The starting design is a 69-residue, three-helix minibinder that lies against its target, a restriction endonuclease or one domain of it, mainly through its first and third helices.

Target sequence: MAKKPNTVGGGARTNHNGLAFEGRTDLLEALNQHPDFTVMGNQVFRDGAIVAHYYEKHNLYKGFLEPSGVNYKSILSKKILPDGALLVGDTMYIIEKKYQAGSGSVDEKLQTCDFKKKQYVKLFTPLNIKVEYYYVLNDWFDKTEYNDVFEYIESVGCKYFIEELPFNEIGL

Starting binder sequence: QISDEEFLEEIERYAERFGKASSMSDQIEVLRAAIERIEQRGGENEELYERQLRKLKRLLREFEAILAQ

Here is the predicted structure of the unmutated complex.
């Protein structure tokens, strides 16, 4: 299986251009840098039409799930927090960035994607919103030793991208 | 003259107002106010935010065109 990842843009984790989003997800900044998109708050516009809403971490609940009438405590035993989530049409794209520069436990955490996706499916099914679960990985993971992990990720309906997430993979 | 960080916090409040607006007309007024505030800070600071200012002006023009239809 051939894959070449594309764009997940930079952005401030501790810096701010108005106020940086927490974590390692720079999706809003990447979208705002793209000539076709304009970001205002958590809204993404193309040609004057809203095409996406962005959420991350606790704001997925406070900004979207709670106002939509979803009480996570009646659905999940423990709150789950995304690095980033982008609502496009009727699909919530959950985006999890994994960074590694040396040995660590991230390898084993990649294999949890099926469980985590199913947690989000439980949250969004009452709203008739589909869930996609994507890893965005740094170049540490561009190694043949991860081939079996990558095959597993795709086998359970998740996806991974190394270095870049193409916008057409998130419905844009 | 306030700090760059304080200015960015002020600009973020325009983003909050935009998200809470109930009509495109209200969104247009928020965009105009944000653009004006960025331009009033002026000079070297306007160039510092040039990309975002260009984006907001394009969005404003697009909204005005839609509303005029």

The binder's F18, L31, L59 and F63 gather around the target's strand residues T38, M40, Q43 and F45. Along helix 3, Q52, K55, R58 and E62 hydrogen-bond to the target, mostly to its backbone. Every structure and binding outcome described here is computed, not measured. Each mutant is compared with the parent sequence, the best design up to that point.

In terms of predicted binding, E62K in helix 3 is a large step backward. The parent's glutamate lies against the target's D47 and G48 and hydrogen-bonds to the G48 backbone. Lysine might seem a better neighbour for the acidic D47, but it cannot accept a hydrogen bond, and the mutant has no reliable placement.

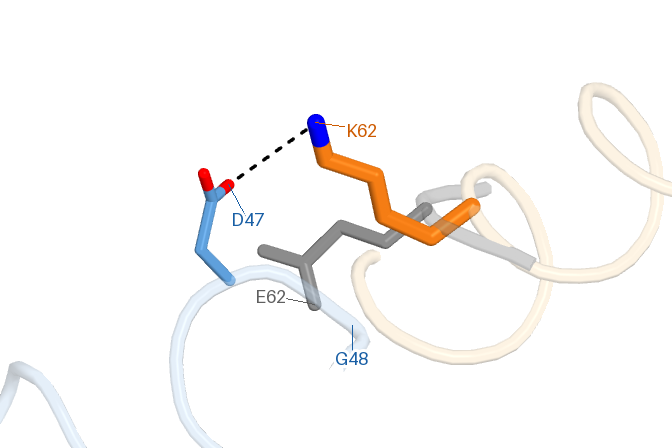
E62K beside the target's D47 and G48, with the old side chain gray, the new one orange and target residues blue. Each close-up shows one of several predicted models, with close polar atoms joined by dashes; the text goes by what most predictions agree on, which may be fewer bonds.

Judged against the parent, the mutant combining L8Q, K55R and F63R has a far looser modelled hold. In the parent, L8 in helix 1 meets the target's N17 and G18, F63 covers F45 and G48, and K55 bonds to the backbone of N32, H34 and F37. Polar replacements and a bulkier cation could each disturb these contacts, but no dependable pose emerges and the blame cannot be divided.

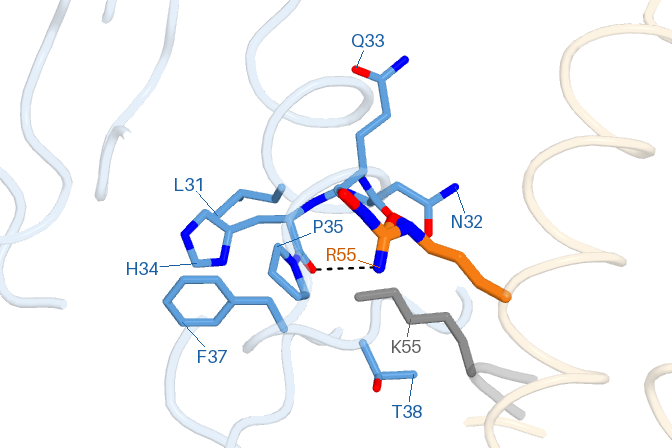
K55R with the target's stretch from L31 to P35, plus F37 and T38.

Making R51E, R58K and L59M together in helix 3 is likely a major setback. The mutations reverse a charge beside the target's Q33, shorten the side chain bonded to the P35 backbone, and put a more flexible one against T38 and F45. The binding mode becomes uncertain, with no single mutation identifiable as the cause.

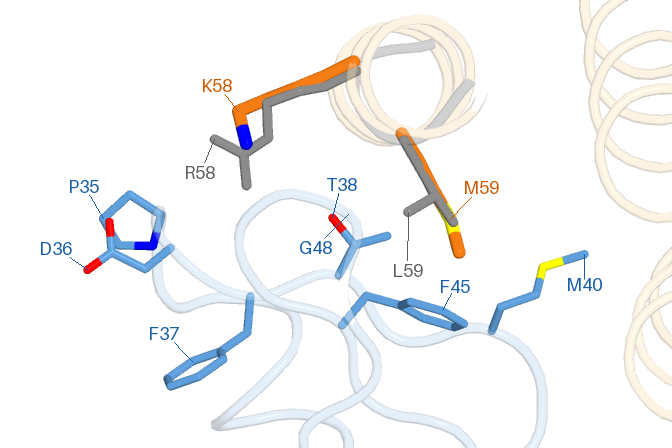
L59M and R58K near the target's P35, T38, M40 and F45.

For predicted binding, L8I in helix 1 is neither a gain nor a loss. The binder shifts, and isoleucine meets the target's K4 and P5 where leucine meets N17 and G18. Such an easy exchange of partners suggests a peripheral contact, and the parent is retained.

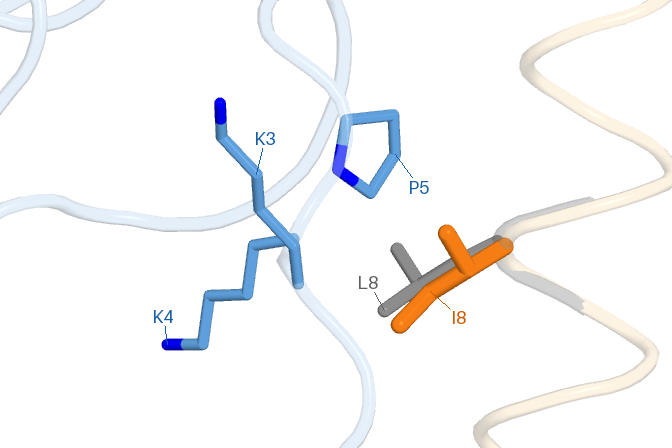
L8I near the target's K3, K4 and P5.

The F18Q mutant's computed hold is much looser than the parent's. Phenylalanine reaches from helix 1 across the target's M40, Q43 and F45. Glutamine offers a polar amide in place of that broad nonpolar face, which probably explains why no convincing complex forms.

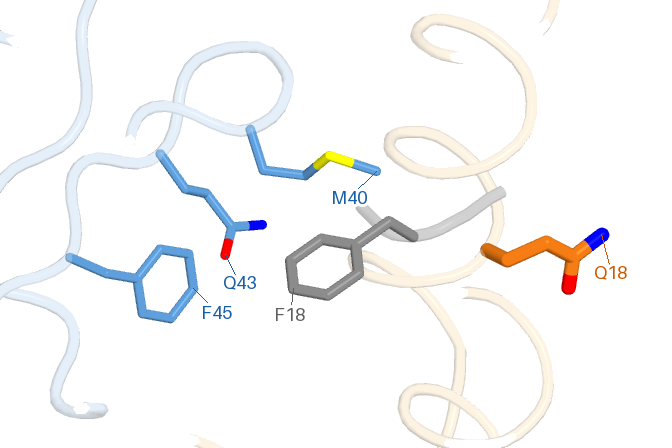
F18Q with the target's M40, Q43 and F45.

G19Q, in helix 1, is likely a wash. Glycine only grazes the target's Q43, whereas glutamine hydrogen-bonds to N42. The pose moves and the binder's R58 gains a bond to the target's T38, yet these additions bring no clear benefit, and the mutation is not kept.

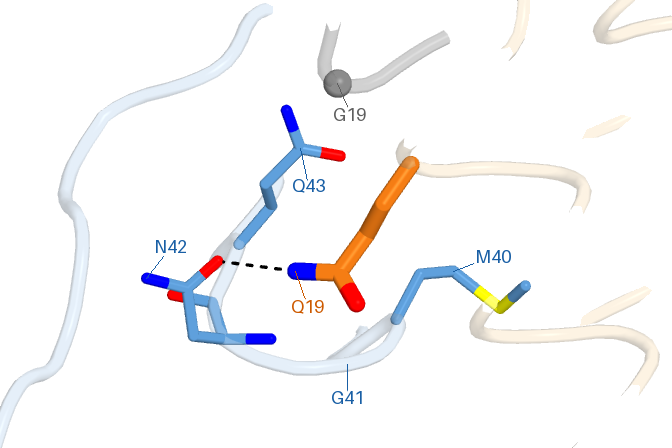
G19Q beside the target's loop and strand from M40 to Q43.

E62A is a step backward in predicted binding. Alanine removes the like-charge pairing with the target's D47, but also gives up the hydrogen bond to G48 and most of the packing, and the binder's I66 loses its hold on G48 too. Glutamate's contacts appear to outweigh any repulsion.

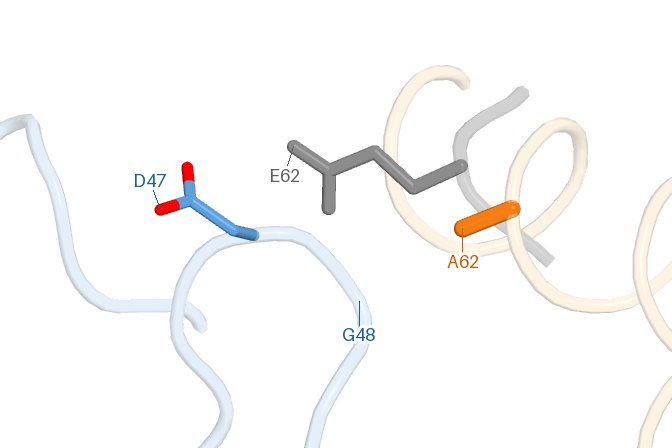
E62A next to the target's D47 and G48.

Against the parent, the modelled hold of A15G is firmer, and this mutant becomes the new parent. Both residues only brush the target's M40 and G41, so the contacts alone do not explain the gain. Glycine usually costs helix stability, but the pose shifts, and removing the methyl group may let helix 1 settle more comfortably.

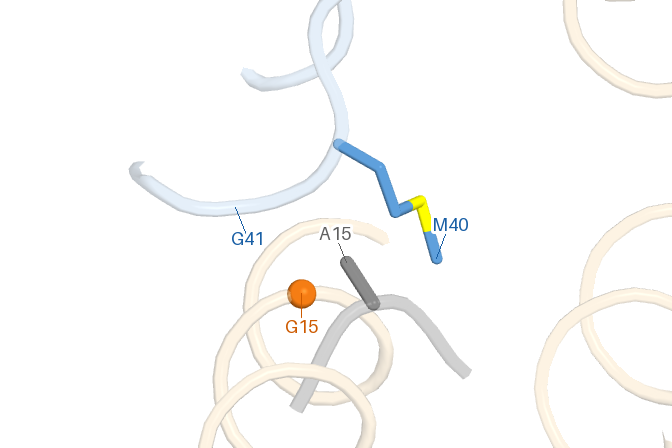
A15G facing the target's M40 and G41.

E12W, also in helix 1, is likely a severe setback. Glutamate has no lasting contact with the target, while tryptophan rests on its G41. The large ring may obstruct the helix's approach to this loop, although the new contact does not itself show why the mutant suffers.

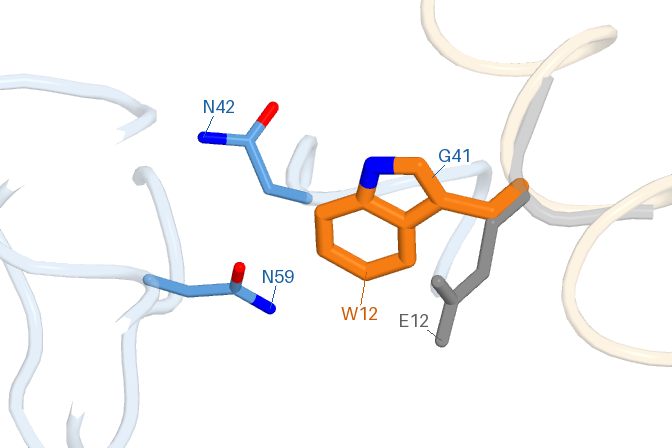
E12W with the target's G41, N42 and N59.

In predicted binding, R51L in helix 3 improves on the parent and is carried forward. Arginine makes only glancing contact with the target's Q33 in this parent, whereas leucine packs against it. As the binder moves, its K55 gains a bond to the backbone of the target's L31 and contact with F37, while its Q52 loses a bond to N32. A compact nonpolar side chain seems to seat this end of the helix better.

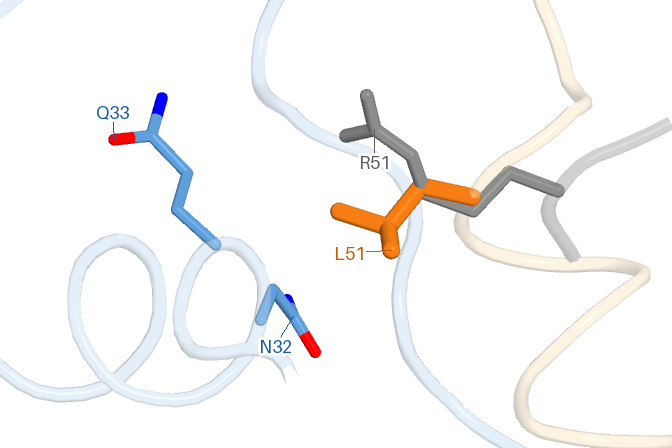
R51L beside the target's N32 and Q33.

Introduced into this new parent, G19Q gives a firmer computed hold and is kept. Glutamine now bonds to both the side chain and the backbone of the target's N42 and lies against Q43. In the shifted pose, the binder's R58 engages the target's D36, though F18 loses Q43 and L59 loses T38. Since the same mutation was neutral earlier, A15G, R51L or both probably position the amide to better effect.

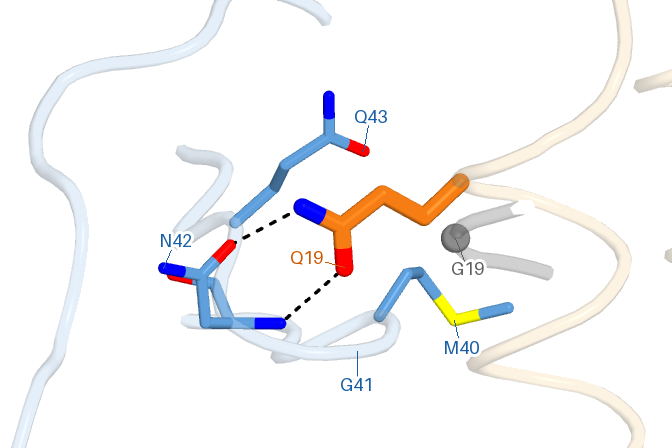
G19Q with the target's M40, G41, N42 and Q43.

The combination of E12R, E16V and I66Q is likely an improvement, and all three pass into the parent. In helix 1, position 12 still has no regular partner and position 16 still just skims the target's G41. In helix 3, glutamine turns a marginal contact with the target's G48 into a backbone hydrogen bond. That bond is a plausible contributor, but so is the change in overall charge, and neither is tested alone.

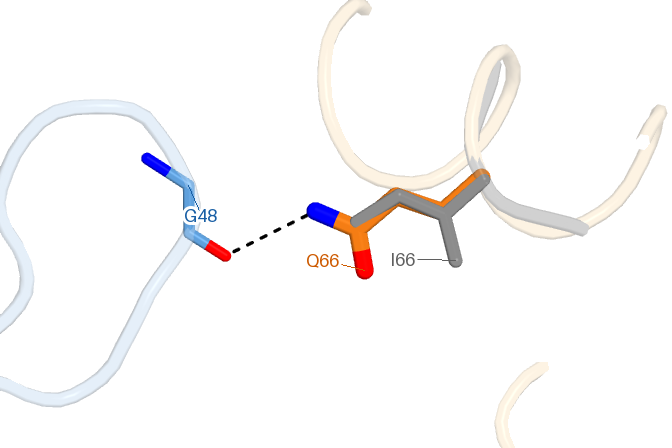
I66Q near the target's G48.

For predicted binding, the G43S, L51F and Q66E mutant falls far behind the parent. The binder's G43 lies in a loop with no regular target contact, L51 rests on the target's Q33 and P35, and Q66 bonds to the G48 backbone. A stiffer loop, a bulkier ring or an acid unable to donate a hydrogen bond could each be responsible, and no trustworthy pose is available to distinguish them.

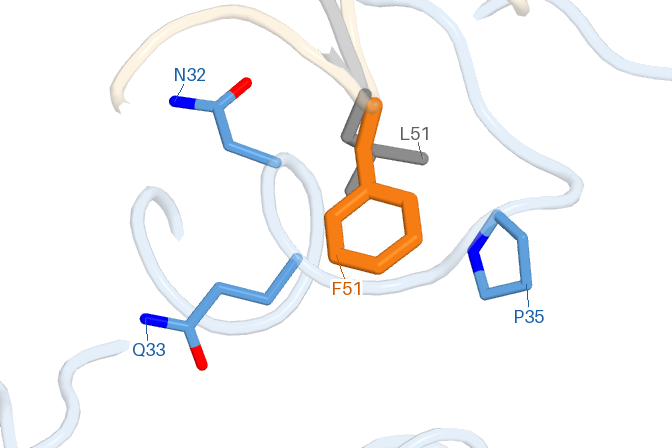
L51F with the target's N32, Q33 and P35.

G15Y has a much looser modelled hold than the parent. By now the binder's G15 lies close enough to the target's G41 for their backbones to hydrogen-bond. Tyrosine packs against M40 but loses that bond, presumably because its ring props the chains apart.

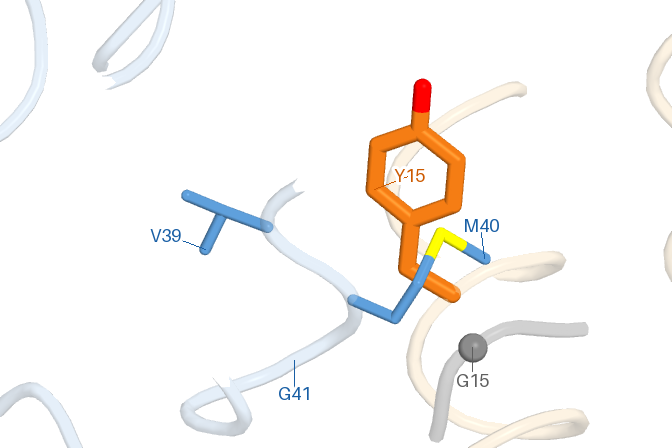
G15Y facing the target's V39, M40 and G41.

E62D is likely an even trade, so glutamate stays. Aspartate keeps the packing and backbone bond at the target's G48 while withdrawing from D47, and the binder's R58 loses its packing on the target's D36. Alongside the lysine and alanine mutants, this suggests that a carboxylate able to bond to G48 matters more than its exact reach.

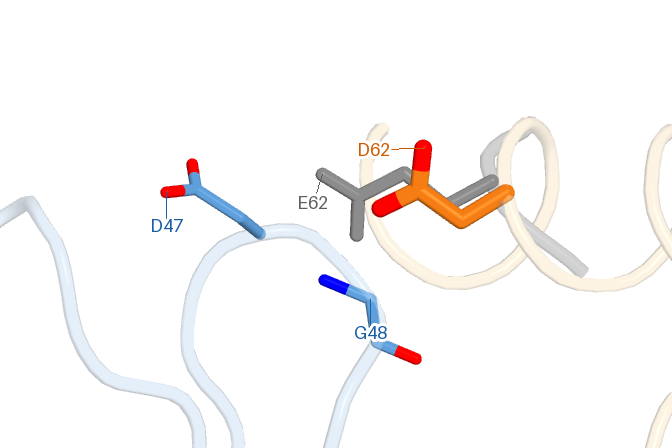
E62D beside the target's D47 and G48.

In terms of predicted binding, the reversion G15A is a step backward. Alanine touches the target's M40 but forfeits the backbone bond to G41. The binder's L31 gains contact with M40, while its L56 and L59 lose theirs. Even a methyl group seems to interfere here, consistent with the heavier penalty for tyrosine.

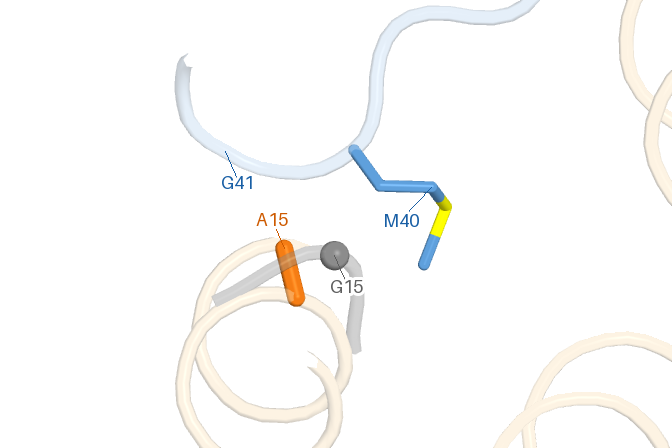
G15A against the target's M40 and G41.

The computed hold of Q52H is neither firmer nor looser than the parent's. This helix 3 glutamine no longer has a consistent partner, and histidine adds packing against the target's N32. That polar contact apparently contributes little, and the mutation is not adopted.

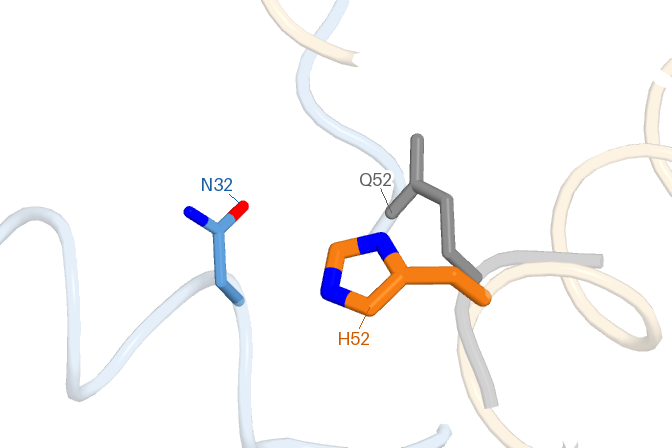
Q52H beside the target's N32.

R41V, in helix 2, is likely a wash and leaves the parent in place. Neither side chain engages the target in any sustained way. Elsewhere the binder's Q19 picks up the target's G41, and Q52 bonds to the N32 backbone, without a clear net effect.

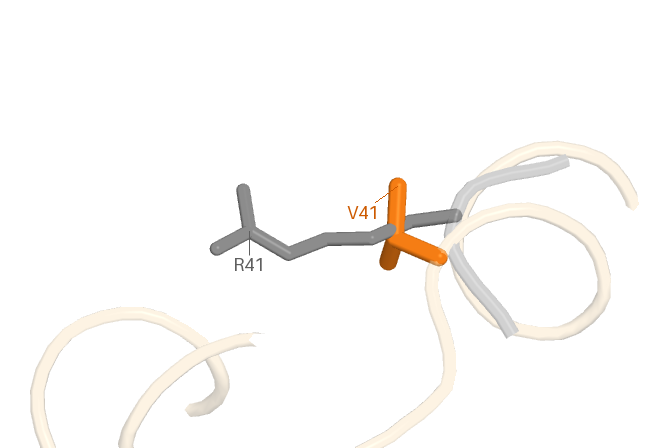
R41V, with no target residue close enough to be drawn.

The best design overall carries E12R, A15G, E16V, G19Q, R51L and I66Q. It is predicted to bind far better than the starting design, with a confidently modelled interface.

Final binder sequence: QISDEEFLEEIRRYGVRFQKASSMSDQIEVLRAAIERIEQRGGENEELYELQLRKLKRLLREFEAQLAQ

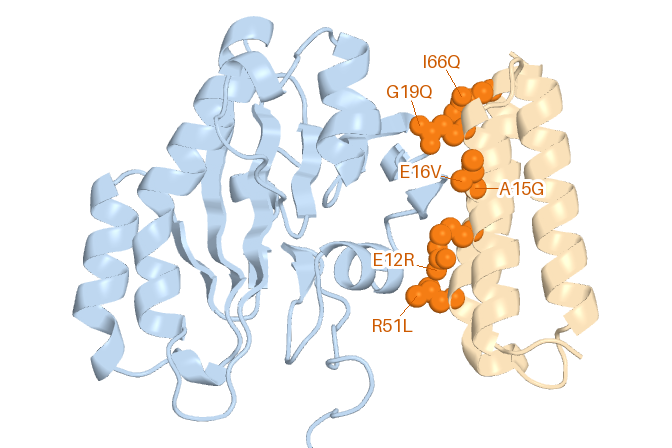
The whole final complex, with the target pale blue, the binder pale orange and side chains that differ from the start as orange spheres.

The predictions favor a nonpolar centre over the target's M40 and F45, supplied by the binder's F18, L56, L59 and F63, with the most direct evidence for F18. In helix 1, they favor glycine at 15, allowing backbone contact with the target's G41, and, in that setting, glutamine at 19 to bond with N42. In helix 3, they favor leucine at 51 against the target's Q33 and P35, and either acidic residue at 62 to bond with the G48 backbone. The modelled interface also draws on the binder's K55, R58 and Q66 for bonds to the target's backbone, though none is tested alone.

The changes to avoid, on these predictions, are added bulk at binder position 15, tryptophan at 12, a polar replacement such as glutamine for F18, and lysine or alanine at 62, however tempting it is to relieve the like charges there.